A nanobody and its mutants against a bacterial YCII-related protein

The target is a bacterial YCII-related domain-containing protein, or possibly one domain of it. The nanobody's site spans strands, helices and loops, combining a hydrophobic, glycine-rich patch with acidic loop residues.

Target sequence: MTHYLISFPSGAMDATPDELPAVGEAAMAVVHAAREAGVLVFAGGIDETTPPVRVAGDGTITDDTYPQTAQLEGGYTILDLPTREAAHEWATRIATACRCAQEVRVFGEGSESR

Starting nanobody: QVQLQESGGGLVQPGGSLRLSCAASGFTFSMAQMNWVRQAPEKGLEWVSAILPVNGKLYYKDSVKGRFTVSRDNAKNTLYLQMNSLKPEDAAQYYCAKHKDPYSGGFAYRGQGTQVTVSS

Predicted starting complex, target first:
């Protein structure tokens, strides 16, 4: 069992605002199916009304990001799955629901999970 | 923080034209799907137009096709709506909106809006 990160930027969705309720319903149905299958760790989106900050080890807070993550936003799903093939199958279901391709990344074997 | 500021509304006669602008900050504008929505008195929020980031695809509500043109200037982080041949039914508060992911509540972030009034 390994944790997989399945994500996409919000701008990738091929949907108009009128279609967003249906997209949301379809996406949440896949999340519900993952929960029913006992593989859901997390599903959520970045709240872009709260600006990111960097917190240093001495507690200093800077209103900034690393360049590599300056644009971190969109939808994120973490699933606990036995194989990479299973992760691609779930990502396909999410891609269909969200109307955009999903990026699939794997967490290292030493990762904490519950 | 996502910030959106609409401008360019005003009073026009039927058949007139207006160009709306939306200044955006706090996100990567060039990678965002941007939308125009409107709200008239007695009515709910109505989608008007969208522009997709990757392929630049444009979408319009049927009632505004051929009259309205959405565009964006990624260098200026600005969204535009050119409105021609305005009708009384186009009168509304107009908002620009940034598309959200489907896991968050709601559909989009929006600004405070700009008023369009069409009077005979």
């Amino acid at each position: 069992m390994t944790h997989y990160l399945i994500s996409f930027p919000s701008g990738a969705m091929d949907a108009t605002p009128d279609e967003l309720p249906a997209v949301g319903e379809a996406a949440m149905a896949v999340v519900h199916a993952a929960r029913e299958a006992g593989v859901l760790v997390f599903a959520g989106g970045i709240d872009e009304t709260t600006p990111p900050v960097r917190v240093a080890g001495d507690g200093t807070i800077t209103d900034d990001t690393y360049p590599q993550t300056a644009q971190l936003e969109g939808g994120y799903t973490i699933l606990d799955l036995p194989t990479r093939e299973a992760a691609h199958e779930w990502a396909t279901r999410i891609a269909t629901a969200c109307r955009c391709a999903q990026e699939v990344r794997v967490f290292g074997e030493g990762s904490e999970s519950r | 923080q996502v910030q959106l500021q609409e401008s360019g509304g005003g009073l026009v006669q039927p058949g007139g034209s207006l160009r709306l602008s939306c200044a955006a900050s706090g996100f990567t504008f060039s990678m965002a799907q941007m939308n125009w929505v409107r709200q008239a008195p007695e009515k709910g929020l109505e989608w008007v137009s969208a522009i997709l980031p990757v392929n630049g695809k444009l979408y319009y509500k049927d009632s505004v096709k051929g009259r309205f043109t959405v565009s964006r200037d990624n260098a200026k982080n600005t969204l535009y709506l050119q409105m021609n041949s305005l009708k009384p039914e186009d009168a509304a508060q107009y908002y620009c909106a940034k598309h959200k992911d489907p896991y968050s509540g709601g559909f989009a972030y929006r600004g405070q809006g700009t008023q369009v009034t069409v009077s005979s």

Numbering is sequential along each chain, with no antibody scheme. Every structure and outcome here is computed, so the rankings reflect predictions rather than measurements. Each mutant is made from the running best, initially the starting nanobody, and compared with it.

We begin in CDR1 with N35D, at an asparagine that rests against the target's P17. The mutant ranks far worse. It cannot be placed reliably on the target, so there are no new contacts to read. Since the two side chains have nearly the same shape, the likely cost is a negative charge beside a nonpolar ring, on an already acidic stretch of the target.

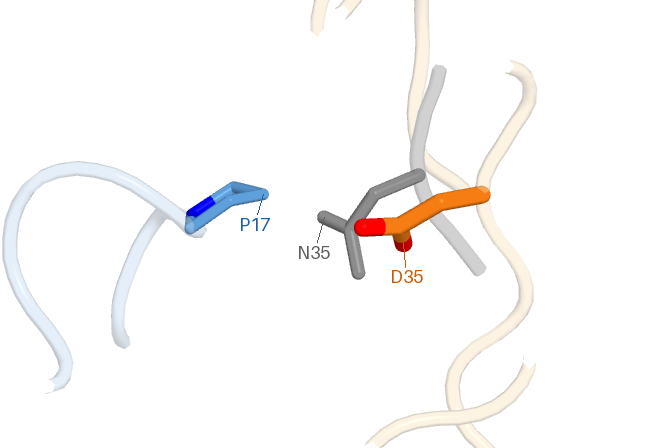
N35D beside the target's P17, with the old side chain in gray, the new one in orange and the target in blue. Here and below, any dashes link polar atoms that lie close in one sampled model; the discussion ignores those that don't recur across predictions.

A32G removes a CDR1 methyl group that only grazes the target's G11. Predicted affinity is lower, and the binding mode becomes uncertain. So slight a contact explains little; glycine may instead loosen the loop.

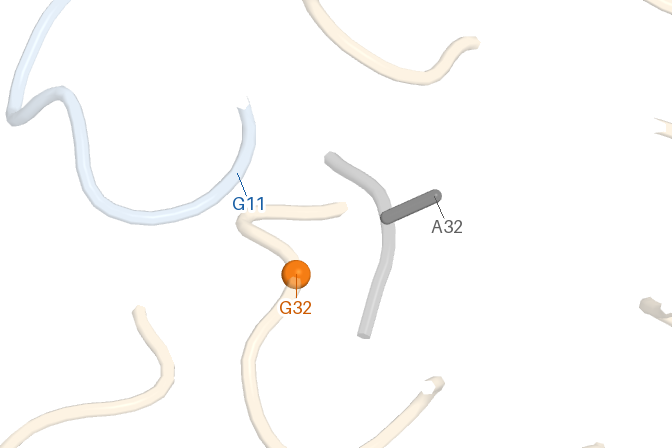
A32G near the target's G11.

In CDR3, Y103V replaces a tyrosine that lies against the target's F8, V31, G44 and G75 and hydrogen-bonds to its T77. This is predicted to be very damaging, and no dependable pose emerges. Glycines in a strand leave room for a flat ring to approach the backbone, and valine probably cannot fill that space. It also has no hydroxyl to offer.

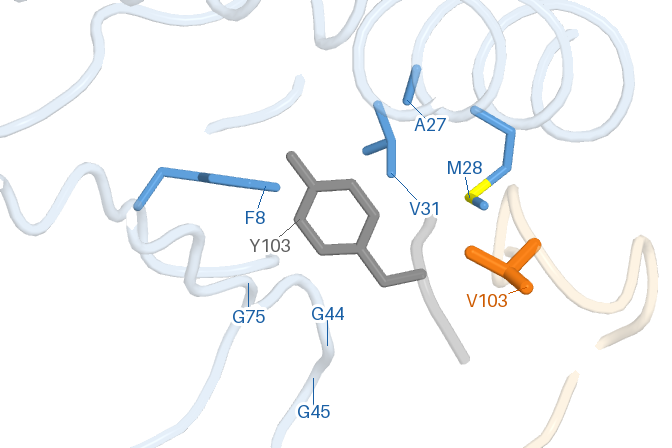
Y103V laid onto the earlier design's pose, among target residues including F8, V31, G44 and G75.

Next door, S104W puts a bulky indole where serine brushes the target's G45 and I46. The mutant is expected to be a much weaker binder. Its placement is unresolved, but a reasonable inference is that this part of CDR3 has too little room for tryptophan.

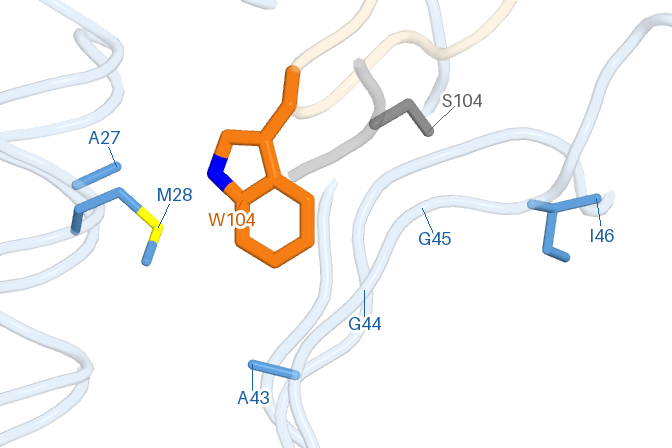
S104W with the target's A27, M28 and A43 through I46.

P102M changes the CDR3 proline that nestles against the target's F8, M13 and A27. Predicted affinity falls sharply, leaving no trustworthy model of the complex. Methionine is also nonpolar, so what matters is probably proline's compact shape or its restraint on the loop backbone.

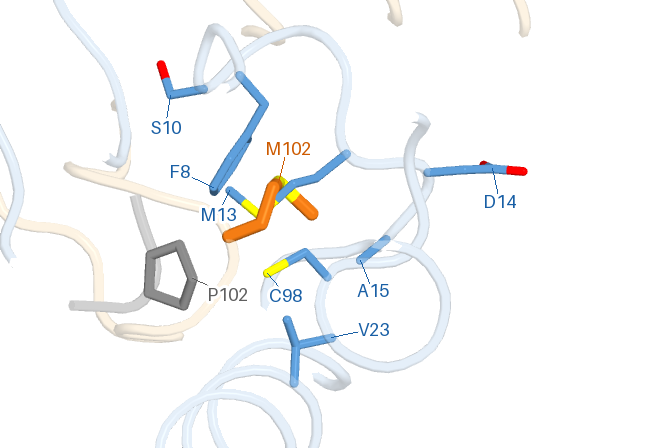
P102M laid onto the earlier design's pose, with target residues including F8, S10 and M13.

Y109A trims a CDR3 tyrosine that leans on the target's E48 and T49 and hydrogen-bonds to the E48 backbone. It ranks far worse. The mutant has no reliable pose to inspect, but a methyl group presumably replaces neither the ring's surface nor its hydrogen bond.

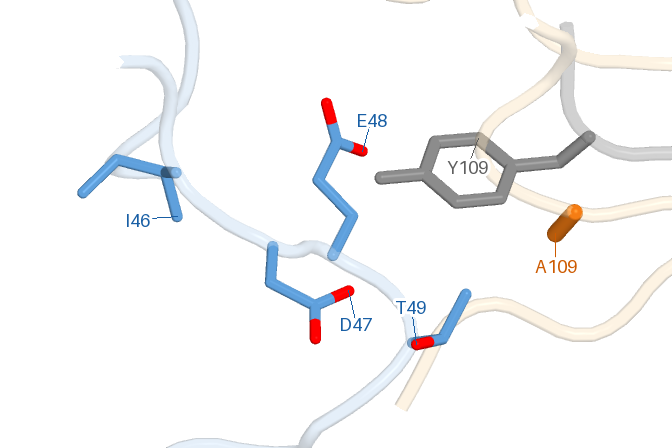
Y109A beside the target loop from I46 to T49.

Y109V puts a branched hydrophobic residue in place of the same tyrosine, against the target's E48 and T49. The mutation is predicted to impair binding severely, again with an uncertain pose. Hydrophobicity alone seems insufficient without the reach of the ring.

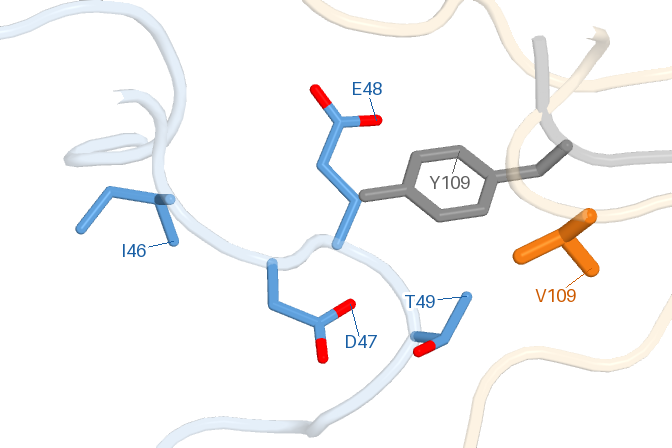
Y109V with the target's I46, D47, E48 and T49.

Y109S offers those same target residues a hydroxyl on a short side chain. This mutant ranks worse, though the drop is smaller than with alanine or valine. Serine is probably too short to stand in for tyrosine, and without a credible pose its milder penalty goes unexplained. The starting nanobody remains the running best.

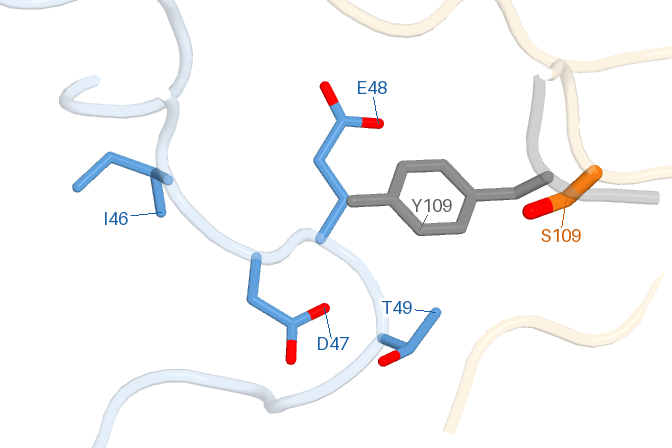
Y109S next to target residues I46 through T49.

In CDR2, P53Y replaces a proline that sits against the target's G11. Predicted affinity is much higher, and P53Y is carried forward in the new running best. The tyrosine itself only skims G11, so its own contact hardly explains the gain. The binder's Q33, however, trades a hydrogen bond to the target's A15 backbone for bonds to the backbone of G11 and M13, and now lies against G11, while the binder's D101 leaves the target's G75. The substitution may let CDR1 and CDR2 settle differently on the target.

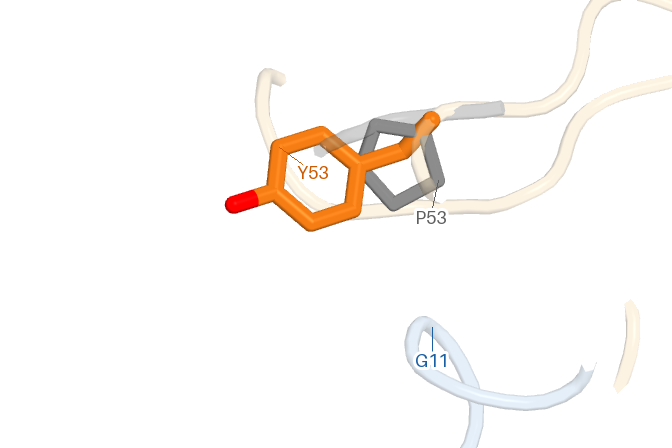
P53Y beside the target's G11.

On that background, N55K changes a CDR2 asparagine that hydrogen-bonds to the target's D14. The mutant is expected to be a stronger binder, and the running best now carries both P53Y and N55K. The new lysine has no persistent partner on the target. Instead, the binder's K57 forms a salt bridge with D14, its Y53 settles onto the target's G11 and its Y59 meets the target's P17, while its Q33 gives up the contacts it had just gained. Extra positive charge plausibly suits this acidic region, although the benefit appears indirect.

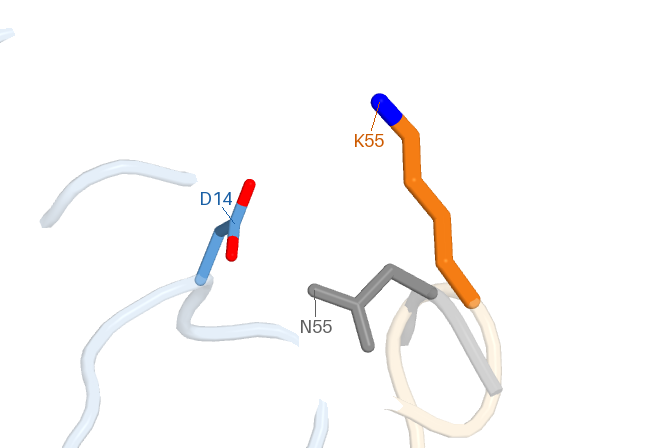
N55K near the target's D14.

V54H replaces a CDR2 valine in contact with the target's A12 and D14. It is predicted to impair binding. Histidine makes no lasting contact, and the binder's A50 and Y59 come away from the target's P17, although CDR1 picks up contacts elsewhere. A compact nonpolar side chain seems to fit here better than a larger, polar ring.

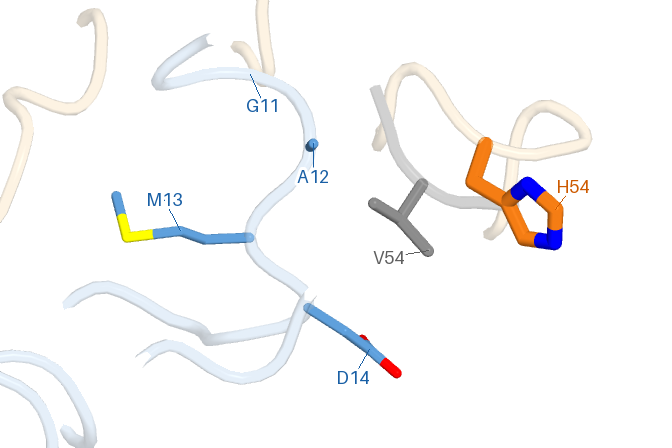
V54H with the target's G11, A12, M13 and D14.

Y53N exchanges the tyrosine now resting on the target's G11 for a small amide. This mutant ranks far below the running best. Asparagine scarcely reaches G11, the binder's Y59 loses the target's P17 and D18, and the binder's H99 loses the target's M13. Tyrosine outranks both proline and asparagine, which suggests that its bulk or aromatic character matters beyond simply freeing the backbone from proline.

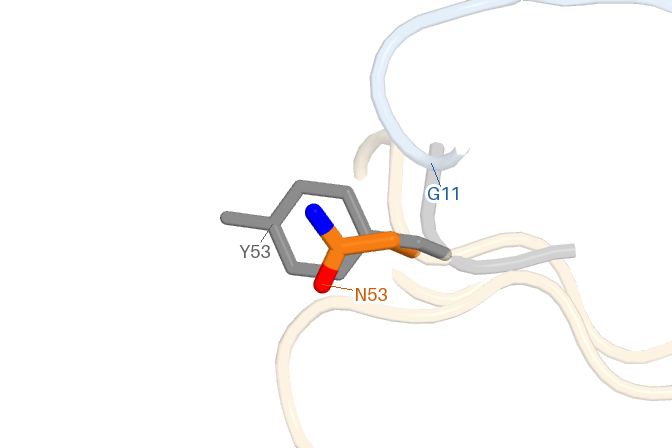
Y53N beside the target's G11.

L52E introduces an acid where a CDR2 leucine lightly touches the target loop from M13 to T16. The change is predicted to be highly damaging. The glutamate ends up near the target's D14, so repulsion between like charges is the likely cause. Contacts shift elsewhere too, with the binder's Q1 leaving the target's P51 and the binder's A50 leaving the target's P17. A residue that makes little contact can still be a costly place for a charge.

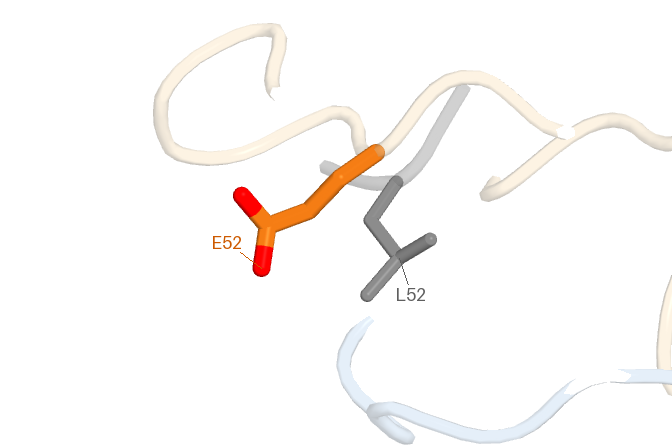
L52E, with the old binder laid onto the new pose and no target residue close enough to be drawn.

Y103W enlarges the CDR3 ring that lies on the target's F8, V31, G44 and G75 and hydrogen-bonds to T77. Predicted affinity is lower. Tryptophan keeps those packing partners and adds the target's C98, but the bond to T77 disappears, and the binder's Y53 and Y59 lose contacts as well. Taken with the larger penalty for valine on the starting background, this suggests that an aromatic ring does much of the work and that tyrosine's hydroxyl or smaller size completes the fit.

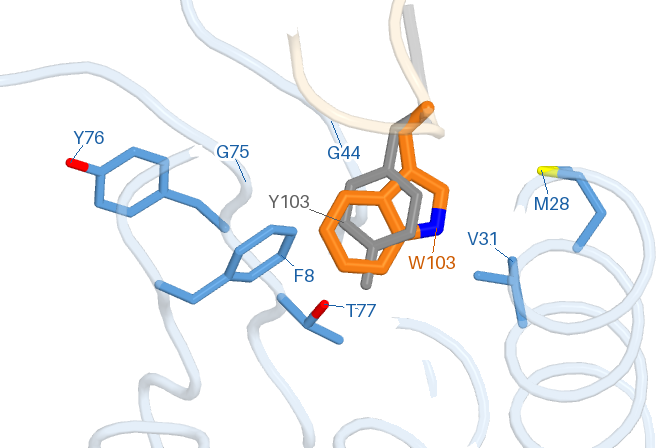
Y103W among target residues including F8, V31, G44, G75 and T77.

Y109N replaces a tyrosine that, in the running best, lies along the target's E48 and T49 and hydrogen-bonds to the backbone of I46 and E48. The result is expected to be a far weaker binder. Asparagine only brushes E48 and T49 and makes neither bond, and the backbone pairing between the binder's V2 and the target's E48 also goes. As with the other replacements here, the side chain is probably too short to hold this loop.

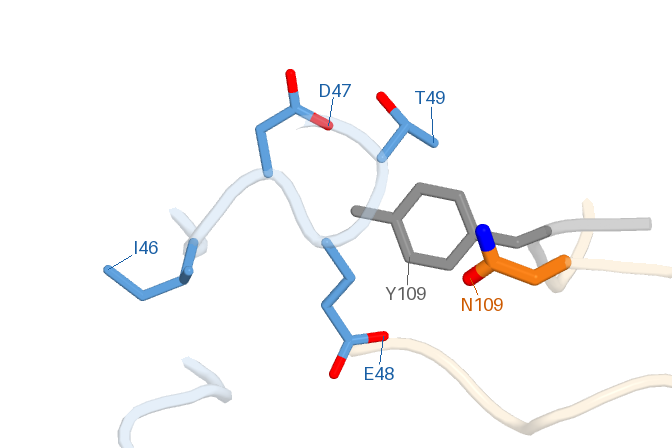
Y109N beside the target's I46, D47, E48 and T49.

K57G removes the CDR2 lysine that forms a salt bridge with the target's D14. The mutant ranks worse. Glycine has no stable contact with the target, and although the binder's K55 takes over the bridge to D14, its Y59 slips off the target's P17 and D18. The neighboring lysine apparently compensates only in part, perhaps because the loop is now less positive and more flexible.

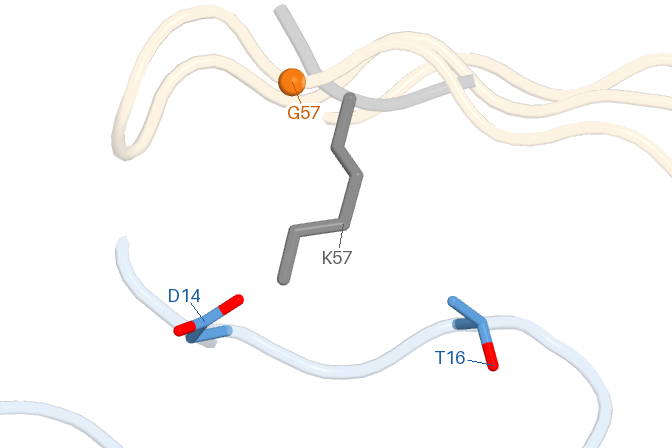
K57G with the target's D14 and T16.

The best design overall carries P53Y and N55K. It ranks far better than the starting nanobody, and its interface is predicted with moderate confidence.

Final nanobody: QVQLQESGGGLVQPGGSLRLSCAASGFTFSMAQMNWVRQAPEKGLEWVSAILYVKGKLYYKDSVKGRFTVSRDNAKNTLYLQMNSLKPEDAAQYYCAKHKDPYSGGFAYRGQGTQVTVSS

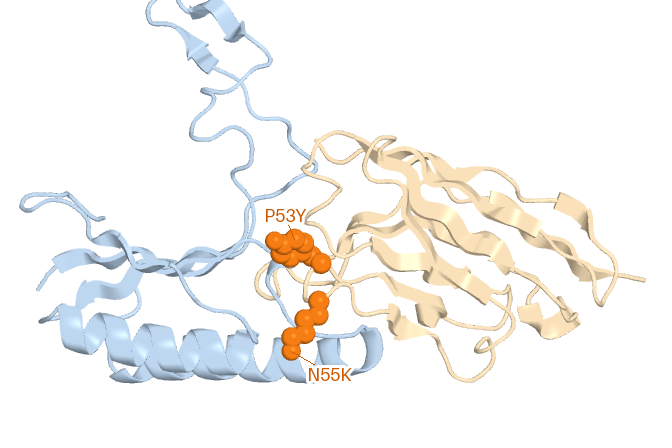
The whole final complex, with the target in pale blue, the binder in pale orange and the side chains changed by P53Y and N55K as orange spheres.

Against this target, the predictions favor a CDR3 with a compact proline at 102 and a tyrosine at 103, whose ring covers the patch around the target's F8, V31, G44 and G75 while its hydroxyl reaches T77. They prefer a small serine to tryptophan at 104, and they favor another tyrosine at 109, long enough to lie along the target's E48 loop and bond to its backbone. The binder's K98 and V2 also engage E48 in the model, and its H99 and F107 cover the target's L20, though no mutant tests those positions.

In CDR2, the predictions favor tyrosine at 53, a compact nonpolar valine at 54, and lysines at 55 and 57 near the target's D14. They argue against acids at binder positions 35 and 52, which face the target's acidic stretch from D14 to D18, against glycine at 32 or 57, and against shortening the tyrosines at 53, 103 or 109.